# Minibinder substitutions against a Kitasatospora DUF4253 protein

The binder was modelled on a surface of a DUF4253 domain-containing protein from Kitasatospora where a helix lies beside a group of strands. The helix presents a tryptophan and leucines among charged side chains, and the strands add aromatic rings and methionine. The 63-residue minibinder covered this surface with three strands of its own.

Target sequence: MGYHGWWMLGVVPDGAAAAVRWPGRPAGAAASLAWWREHPGADRERLRVLFESWGHEEGEEEQLDETRWELLRMLEGRPEQERWAFGVRKAFPFHALAFALGPDGVERLPGWAGEFVWDAGQVRERLPEVEAVLGVTGAAREAAFGRAAEWLAGVGDGDGQVAELFEEPLRVLRAAARAGEGAMGVEMVF

Starting binder: SRRKFEVFVINDGGNLSRIYVELEVDDDATRDEIKELIMDAVREILGLSPDDDSFFVHFRVIN

Backbone model:
């Protein structure tokens, strides 16, 4: 069955985080990152299995799907300069970013596996950390972009503009900060 | 039976929009069969060619 994984980010009202019930990180998130740190030479296949395990428990996933739907309704009403979407054939875009960043980078990003909802205060307080993680320059940028491109090529979606995976989340978060509003991210199969 | 759907449409450029589609659907239609009917409806509503595959849909029943 053909599908695309879409990572969608956007500015949302400051009240969105309170209005939707975000479940937080799944119980296995810490163990997943610990395993990855213990296996720094893990090959692509092992990492693919790890990344695919990053979902929530079945009951939590059903609740999260309702939350994702509510957030998409908020996102759809936003001007295009306050939102971003990135699609990957038969994979989730966040996995390419995860491969590029490693377990420490993934742990420092909002929410879990690319999904989050922040109020305006959280955006202001935490944006500097996201800048530190995604705002790579020089040789570090070339290395990170190379790893992201390598991951995408491996799922048959090569040559995409990997710069978007680093730059566009920052653009959206900066827009939220300037507007004094919240921000969200979801990953969904289309 | 007659069903109403809320449909998110995303195109190759990442543009997200939402439309409502109402269709006559067999009670035993599979999700894939329903998706194809929805794709056809979206093409018609948006004025796309009947074989346009440059977009994706995510949908749910609303009644």
């Amino acid at each position: 069955m053909g599908y695309h994984g879409w990572w969608m980010l956007g500015v949302v009202p400051d009240g969105a985080a309170a209005a939707v019930r975000w479940p937080g990180r799944p119980a296995g998130a810490a163990a997943s990152l610990a395993w990855w740190r213990e296996h720094p030479g893990a090959d692509r296949e092992r990492l693919r299995v790890l990344f695919e395990s990053w979902g929530h428990e079945e009951g939590e996933e059903e609740q999260l799907d309702e939350t994702r739907w509510e957030l998409l309704r908020m996102l759809e009403g936003r001007p295009e300069q306050e939102r971003w979407a990135f699609g990957v054939r038969k994979a989730f875009p966040f996995h390419a970013l995860a491969f590029a960043l490693g377990p420490d980078g993934v742990e420092r990003l909002p929410g879990w596996a690319g999904e989050f909802v922040w109020d305006a205060g959280q955006v202001r307080e935490r944006l500097p950390e996201v800048e530190a993680v995604l705002g790579v320059t020089g040789a570090a940028r070339e290395a990170a972009f190379g790893r992201a491109a390598e991951w995408l090529a491996g799922v048959g979606d090569g040559d995409g503009q990997v710069a978007e995976l680093f730059e566009e989340p920052l653009r959206v978060l900066r827009a939220a900060a300037r507007a004094g509003e919240g921000a969200m991210g979801v990953e969904m199969v289309f | 039976s007659r069903r109403k759907f809320e449909v998110f449409v995303i195109n190759d450029g990442g543009n997200l929009s939402r439309i409502y589609v109402e269709l006559e659907v067999d009670d035993d239609a599979t999700r894939d069969e329903i998706k194809e009917l929805i794709m056809d409806a979206v093409r018609e509503i948006l004025g796309l060619s009947p074989d346009d595959d440059s977009f994706f849909v995510h949908f749910r029943v609303i009644n």

All structures were computer models, and all binding effects were predicted from them rather than measured. Each mutant was compared with the parent, the best design up to that point.

## 1. R60I

The binder's Arg60 formed a salt bridge with target Glu66 and lay against Trp69, close to the like charge of Arg73. The short version for R60I: likely much worse binding. The mutant could not be placed reliably on the target. Isoleucine cannot pair with glutamate and has less reach than arginine, either of which may have mattered.

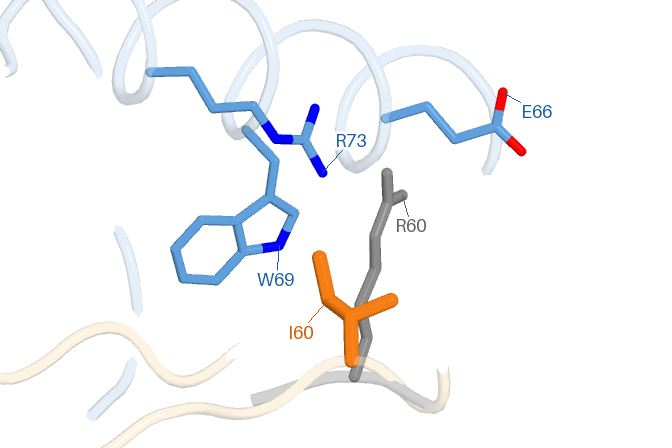
R60I near target Glu66, Trp69 and Arg73, with the old side chain gray, the new one orange and target residues blue. Throughout, dashed lines are the polar contacts of just the one model drawn; the discussion ignores those that don't recur across predictions.

## 2. I10Y

Ile10, on the binder's first strand, rested against target Trp6 and Phe190. With I10Y in place, the binder was predicted to bind far worse. No dependable binding mode emerged. A bulky phenol may not fit where a compact hydrocarbon side chain met two aromatic rings.

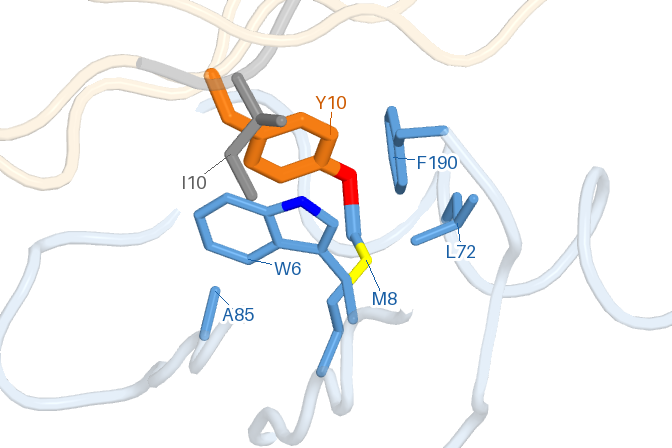
I10Y with target Trp6, Met8, Leu72, Ala85 and Phe190.

## 3. F8H and R60K

The binder's Phe8 touched target Trp69, Leu72, Arg73, Glu76 and Phe190, while Arg60 paired with Glu66 beside Trp69. The computed verdict on F8H with R60K was strongly detrimental, and the binder's position became uncertain. Histidine brought polar atoms to a largely hydrophobic spot, and lysine kept the charge without arginine's flat guanidinium group. Either could have been responsible.

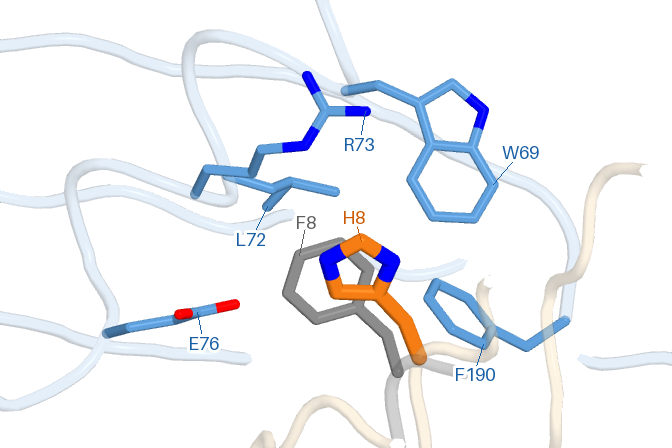
F8H with target Trp69, Leu72, Arg73, Glu76 and Phe190.

## 4. F8K and I10L

Binder residues Phe8 and Ile10 sat side by side, sharing target Phe190 and reaching Trp69 and Trp6, respectively. Due to F8K and I10L, the predicted interaction was severely undermined. The model offered no trustworthy contacts. Burying lysine's charge among aromatic rings seemed the likelier cost, although leucine's different branching may have contributed.

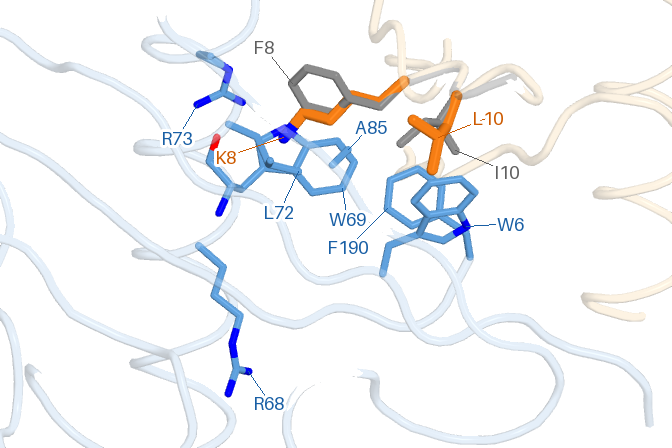
F8K and I10L, laid onto the parent's pose, with target Trp6, Arg68, Trp69, Leu72, Arg73, Ala85 and Phe190.

## 5. L16H and F59H

The binder's Leu16 leaned on target Leu75 and Glu76 and made a backbone hydrogen bond to Arg83, whereas Phe59 only grazed Trp69. With L16H and F59H in place, predicted binding was weaker than for the parent. The docking was uncertain. Both substitutions made hydrophobic positions more polar, possibly disturbing the Leu75 contact or the binder's own fold.

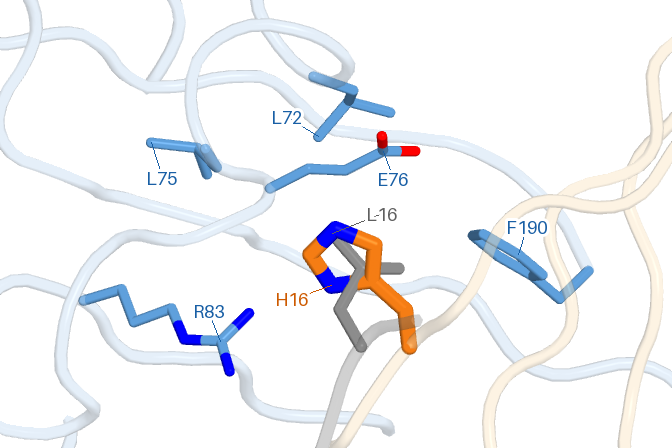
L16H with target Leu72, Leu75, Glu76, Arg83 and Phe190.

## 6. F8H and L16Y

Together, the binder's Phe8 and Leu16 covered the target helix from Trp69 to Glu76. The F8H and L16Y substitutions sharply reduced predicted affinity. No reliable complex was obtained. Both mutants carrying His8 had now fared badly, casting suspicion on it, but each had a second substitution, and tyrosine might itself have crowded target Leu75.

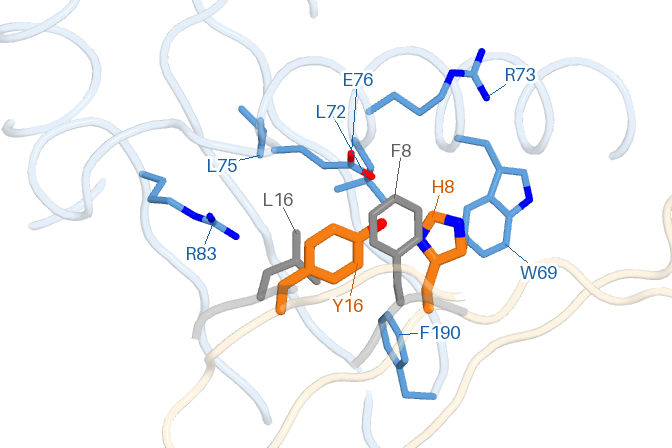
F8H and L16Y with target Trp69, Leu72, Arg73, Leu75, Glu76, Arg83 and Phe190.

## 7. F56Q

Phe56, on the binder's third strand, lay against target His4, Trp6 and Phe190. The short version for F56Q: likely better binding. Gln56 kept the His4 and Phe190 contacts and formed a hydrogen bond to Trp6. Aromatic neighbours can offer polar partners too, and the amide apparently took advantage of one. This mutant became the parent.

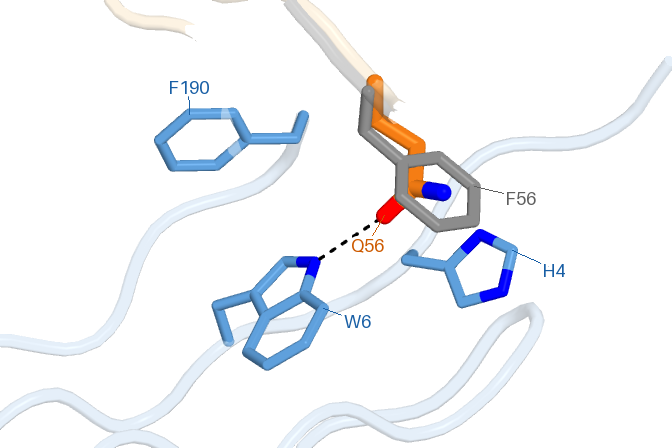
F56Q with target His4, Trp6 and Phe190.

## 8. Q56D and F59L

The binder's Gln56 held that hydrogen bond to target Trp6, and Phe59 brushed Trp69. With Q56D and F59L, the binder was expected to bind much worse. Its placement was unreliable. Aspartate is shorter than glutamine and costlier to strip of water, so it may have suited these rings poorly, though F59L could also have unsettled the fold.

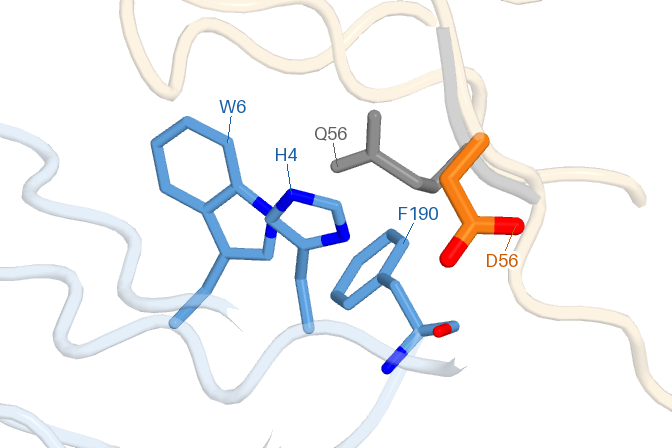
Q56D, laid onto the parent's pose, with target His4, Trp6 and Phe190.

## 9. F8A and R18I

The binder's Phe8 spanned the target helix and Phe190. Next to it, Arg18 formed a salt bridge with target Glu76 but also pressed against positively charged Arg73. The computed verdict on F8A with R18I was strongly beneficial.

Ala8 touched only target Trp69 and Phe190. Ile18 met Leu72, Arg73 and Glu76, with a backbone hydrogen bond to Glu76. Removing the ring and the charge repulsion may have let the binder settle more comfortably against the helix, even without the salt bridge. Neither substitution was tested alone, and both were carried forward.

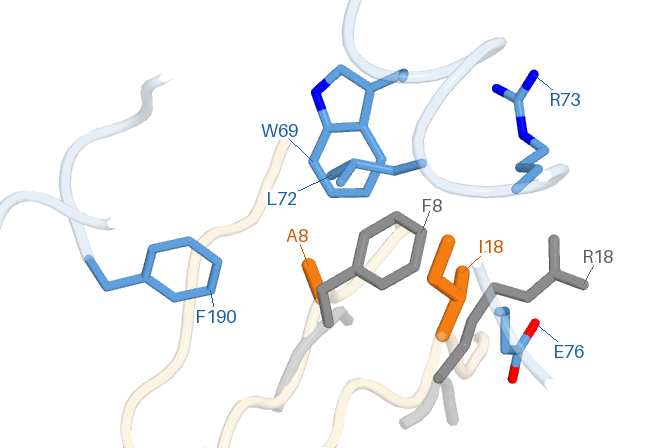
F8A and R18I with target Trp69, Leu72, Arg73, Glu76 and Phe190.

## 10. V7Y

The binder's Val7 made only glancing contact with target Trp69. Due to V7Y, the modelled interaction was greatly undermined. Tyr7 remained just as marginal, while binder Ile18 gained contact with target Trp69 and Gln56 with Trp6. These contacts did not explain the loss. Since strand side chains alternate faces, tyrosine may have disturbed the binder's core.

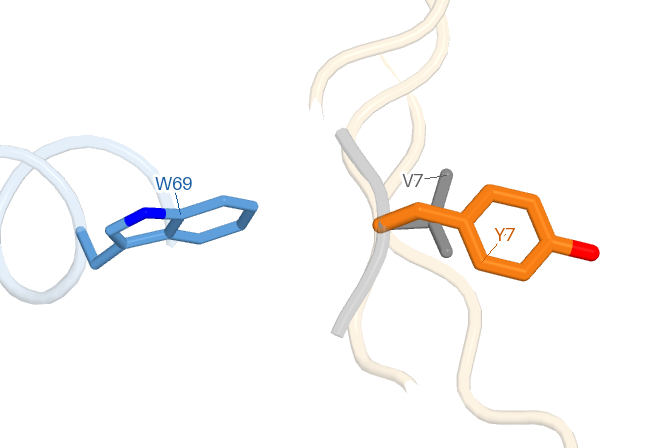
V7Y with target Trp69.

## 11. R60Y

In this parent, the binder's Arg60 lay on target Trp69 near Arg73, no longer bridging to Glu66. With R60Y in place, predicted binding was far weaker than for the parent. Tyr60 still touched Trp69 and removed the like-charge pairing, so the contacts gave no clear reason. Simply covering the tryptophan was apparently insufficient.

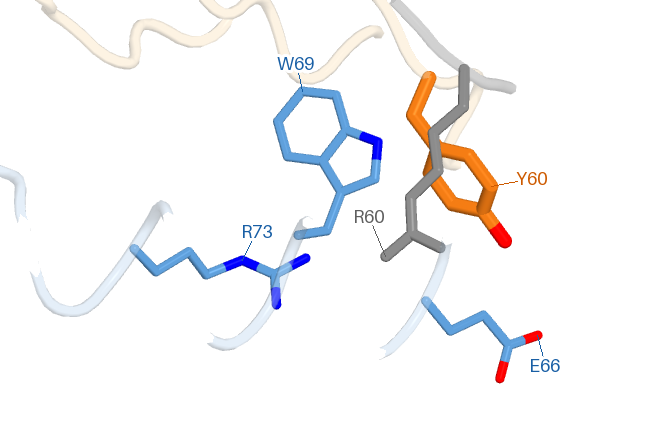
R60Y with target Glu66, Trp69 and Arg73.

## 12. N15D and R60H

The binder's Asn15 hydrogen-bonded to target Arg83, and Arg60 rested on Trp69. The N15D and R60H substitutions were roughly neutral for predicted affinity. Asp15 made no persistent target contact, while His60 stayed on Trp69. Arginine was therefore not indispensable in this setting, although opposing effects could have cancelled. The parent was retained.

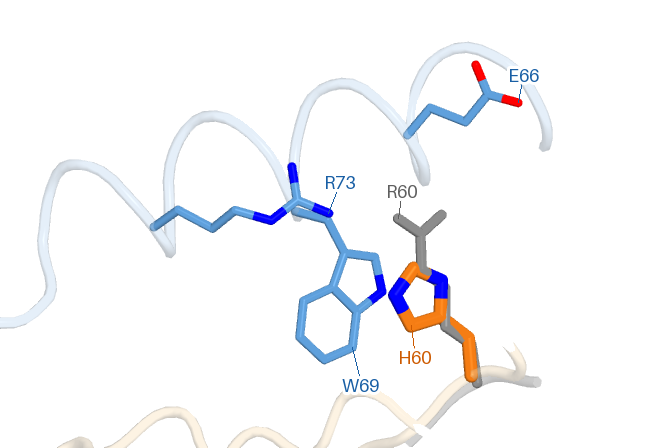
R60H with target Glu66, Trp69 and Arg73.

## 13. S17R and H58A

The binder's Ser17 skimmed target Glu76. His58 touched target Trp69, Met188 and Phe190 and hydrogen-bonded to the backbone of Val189. The short version for S17R with H58A: likely better binding.

Arg17 remained peripheral, and Ala58 kept only Trp69 and Phe190. Binder Ile18 also lost contact with target Leu72 and Arg73. The contacts alone did not account for the gain. Alanine may have relieved crowding, or arginine may have added distant attraction to Glu76. The pair entered the parent together.

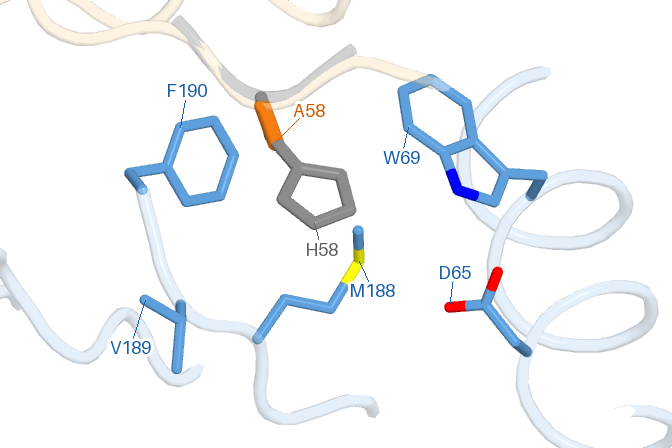
H58A with target Asp65, Trp69, Met188, Val189 and Phe190.

## 14. I18R and Q56F

The binder's Ile18 touched and hydrogen-bonded to target Glu76, while Gln56 bonded to Trp6. With I18R and Q56F restoring the starting residues, the binder was predicted to bind worse. Arg18 kept the backbone bond and regained both the Glu76 salt bridge and the like-charge approach to Arg73. Phe56 touched His4, Trp6 and Phe190 without the hydrogen bond. Given the earlier F56Q result, that reversal alone might explain the decline.

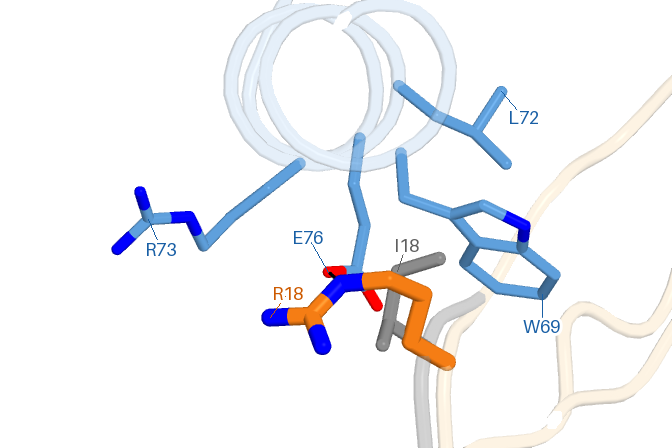
I18R with target Trp69, Leu72, Arg73 and Glu76.

## 15. D12Y and I18K

Asp12, in a binder loop, scarcely reached target Trp6, and Ile18 held Glu76. The computed verdict on D12Y with I18K was strongly detrimental. Tyr12 met target His4, and Lys18 touched Arg73 and Glu76 with neither the backbone hydrogen bond nor a salt bridge. Binder Gln56 gained a hydrogen bond to target His4, but Asn15 lost its bond to Arg83. An unpaired positive charge or a shifted loop could have been the cause.

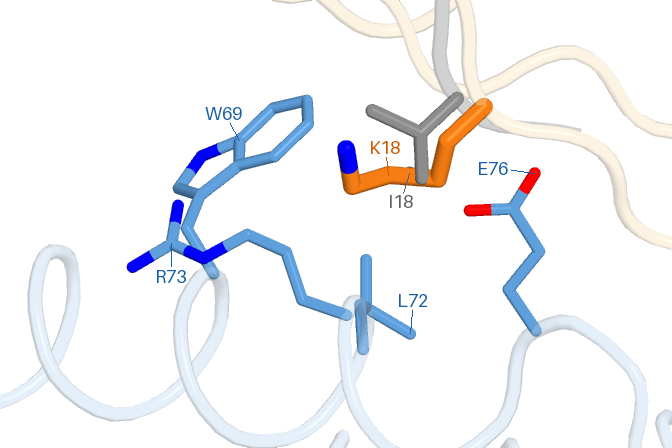
I18K with target Trp69, Leu72, Arg73 and Glu76.

## The resulting design

The best design was mutant 13, carrying F8A, S17R, R18I, F56Q and H58A. It had a confidently modelled interface and was predicted to bind far better than the starting binder.

Final binder: SRRKFEVAVINDGGNLRIIYVELEVDDDATRDEIKELIMDAVREILGLSPDDDSFQVAFRVIN

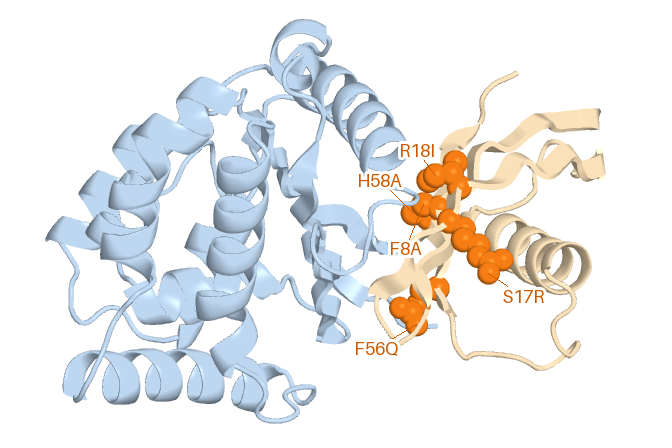
The final complex, with the target pale blue, the binder pale orange and side chains that differ from the start shown as orange spheres.

## What the target favored

The predictions favored small hydrophobic side chains facing target Trp69 and Phe190: alanine at binder positions 8 and 58, each introduced with a second substitution. Around these, they favored binder Ile10 against target Trp6, Met8 and Phe190, Leu16 against Leu75, and uncharged Ile18 with its backbone bonded to Glu76.

The clearest polar preference was for a neutral amide at binder position 56, bonded to target Trp6. The final model also retained binder Glu6 paired with target Arg73, Asn15 bonded to Arg83, and Arg60 on Trp69, where histidine appeared tolerable alongside N15D.

The predictions argued against tyrosine at binder positions 7, 10 and 60, and against isoleucine at 60. On evidence from double mutants only, they also discouraged histidine or lysine at 8, histidine or tyrosine at 16, positive charge at 18, aspartate at 56 and replacement of Phe59.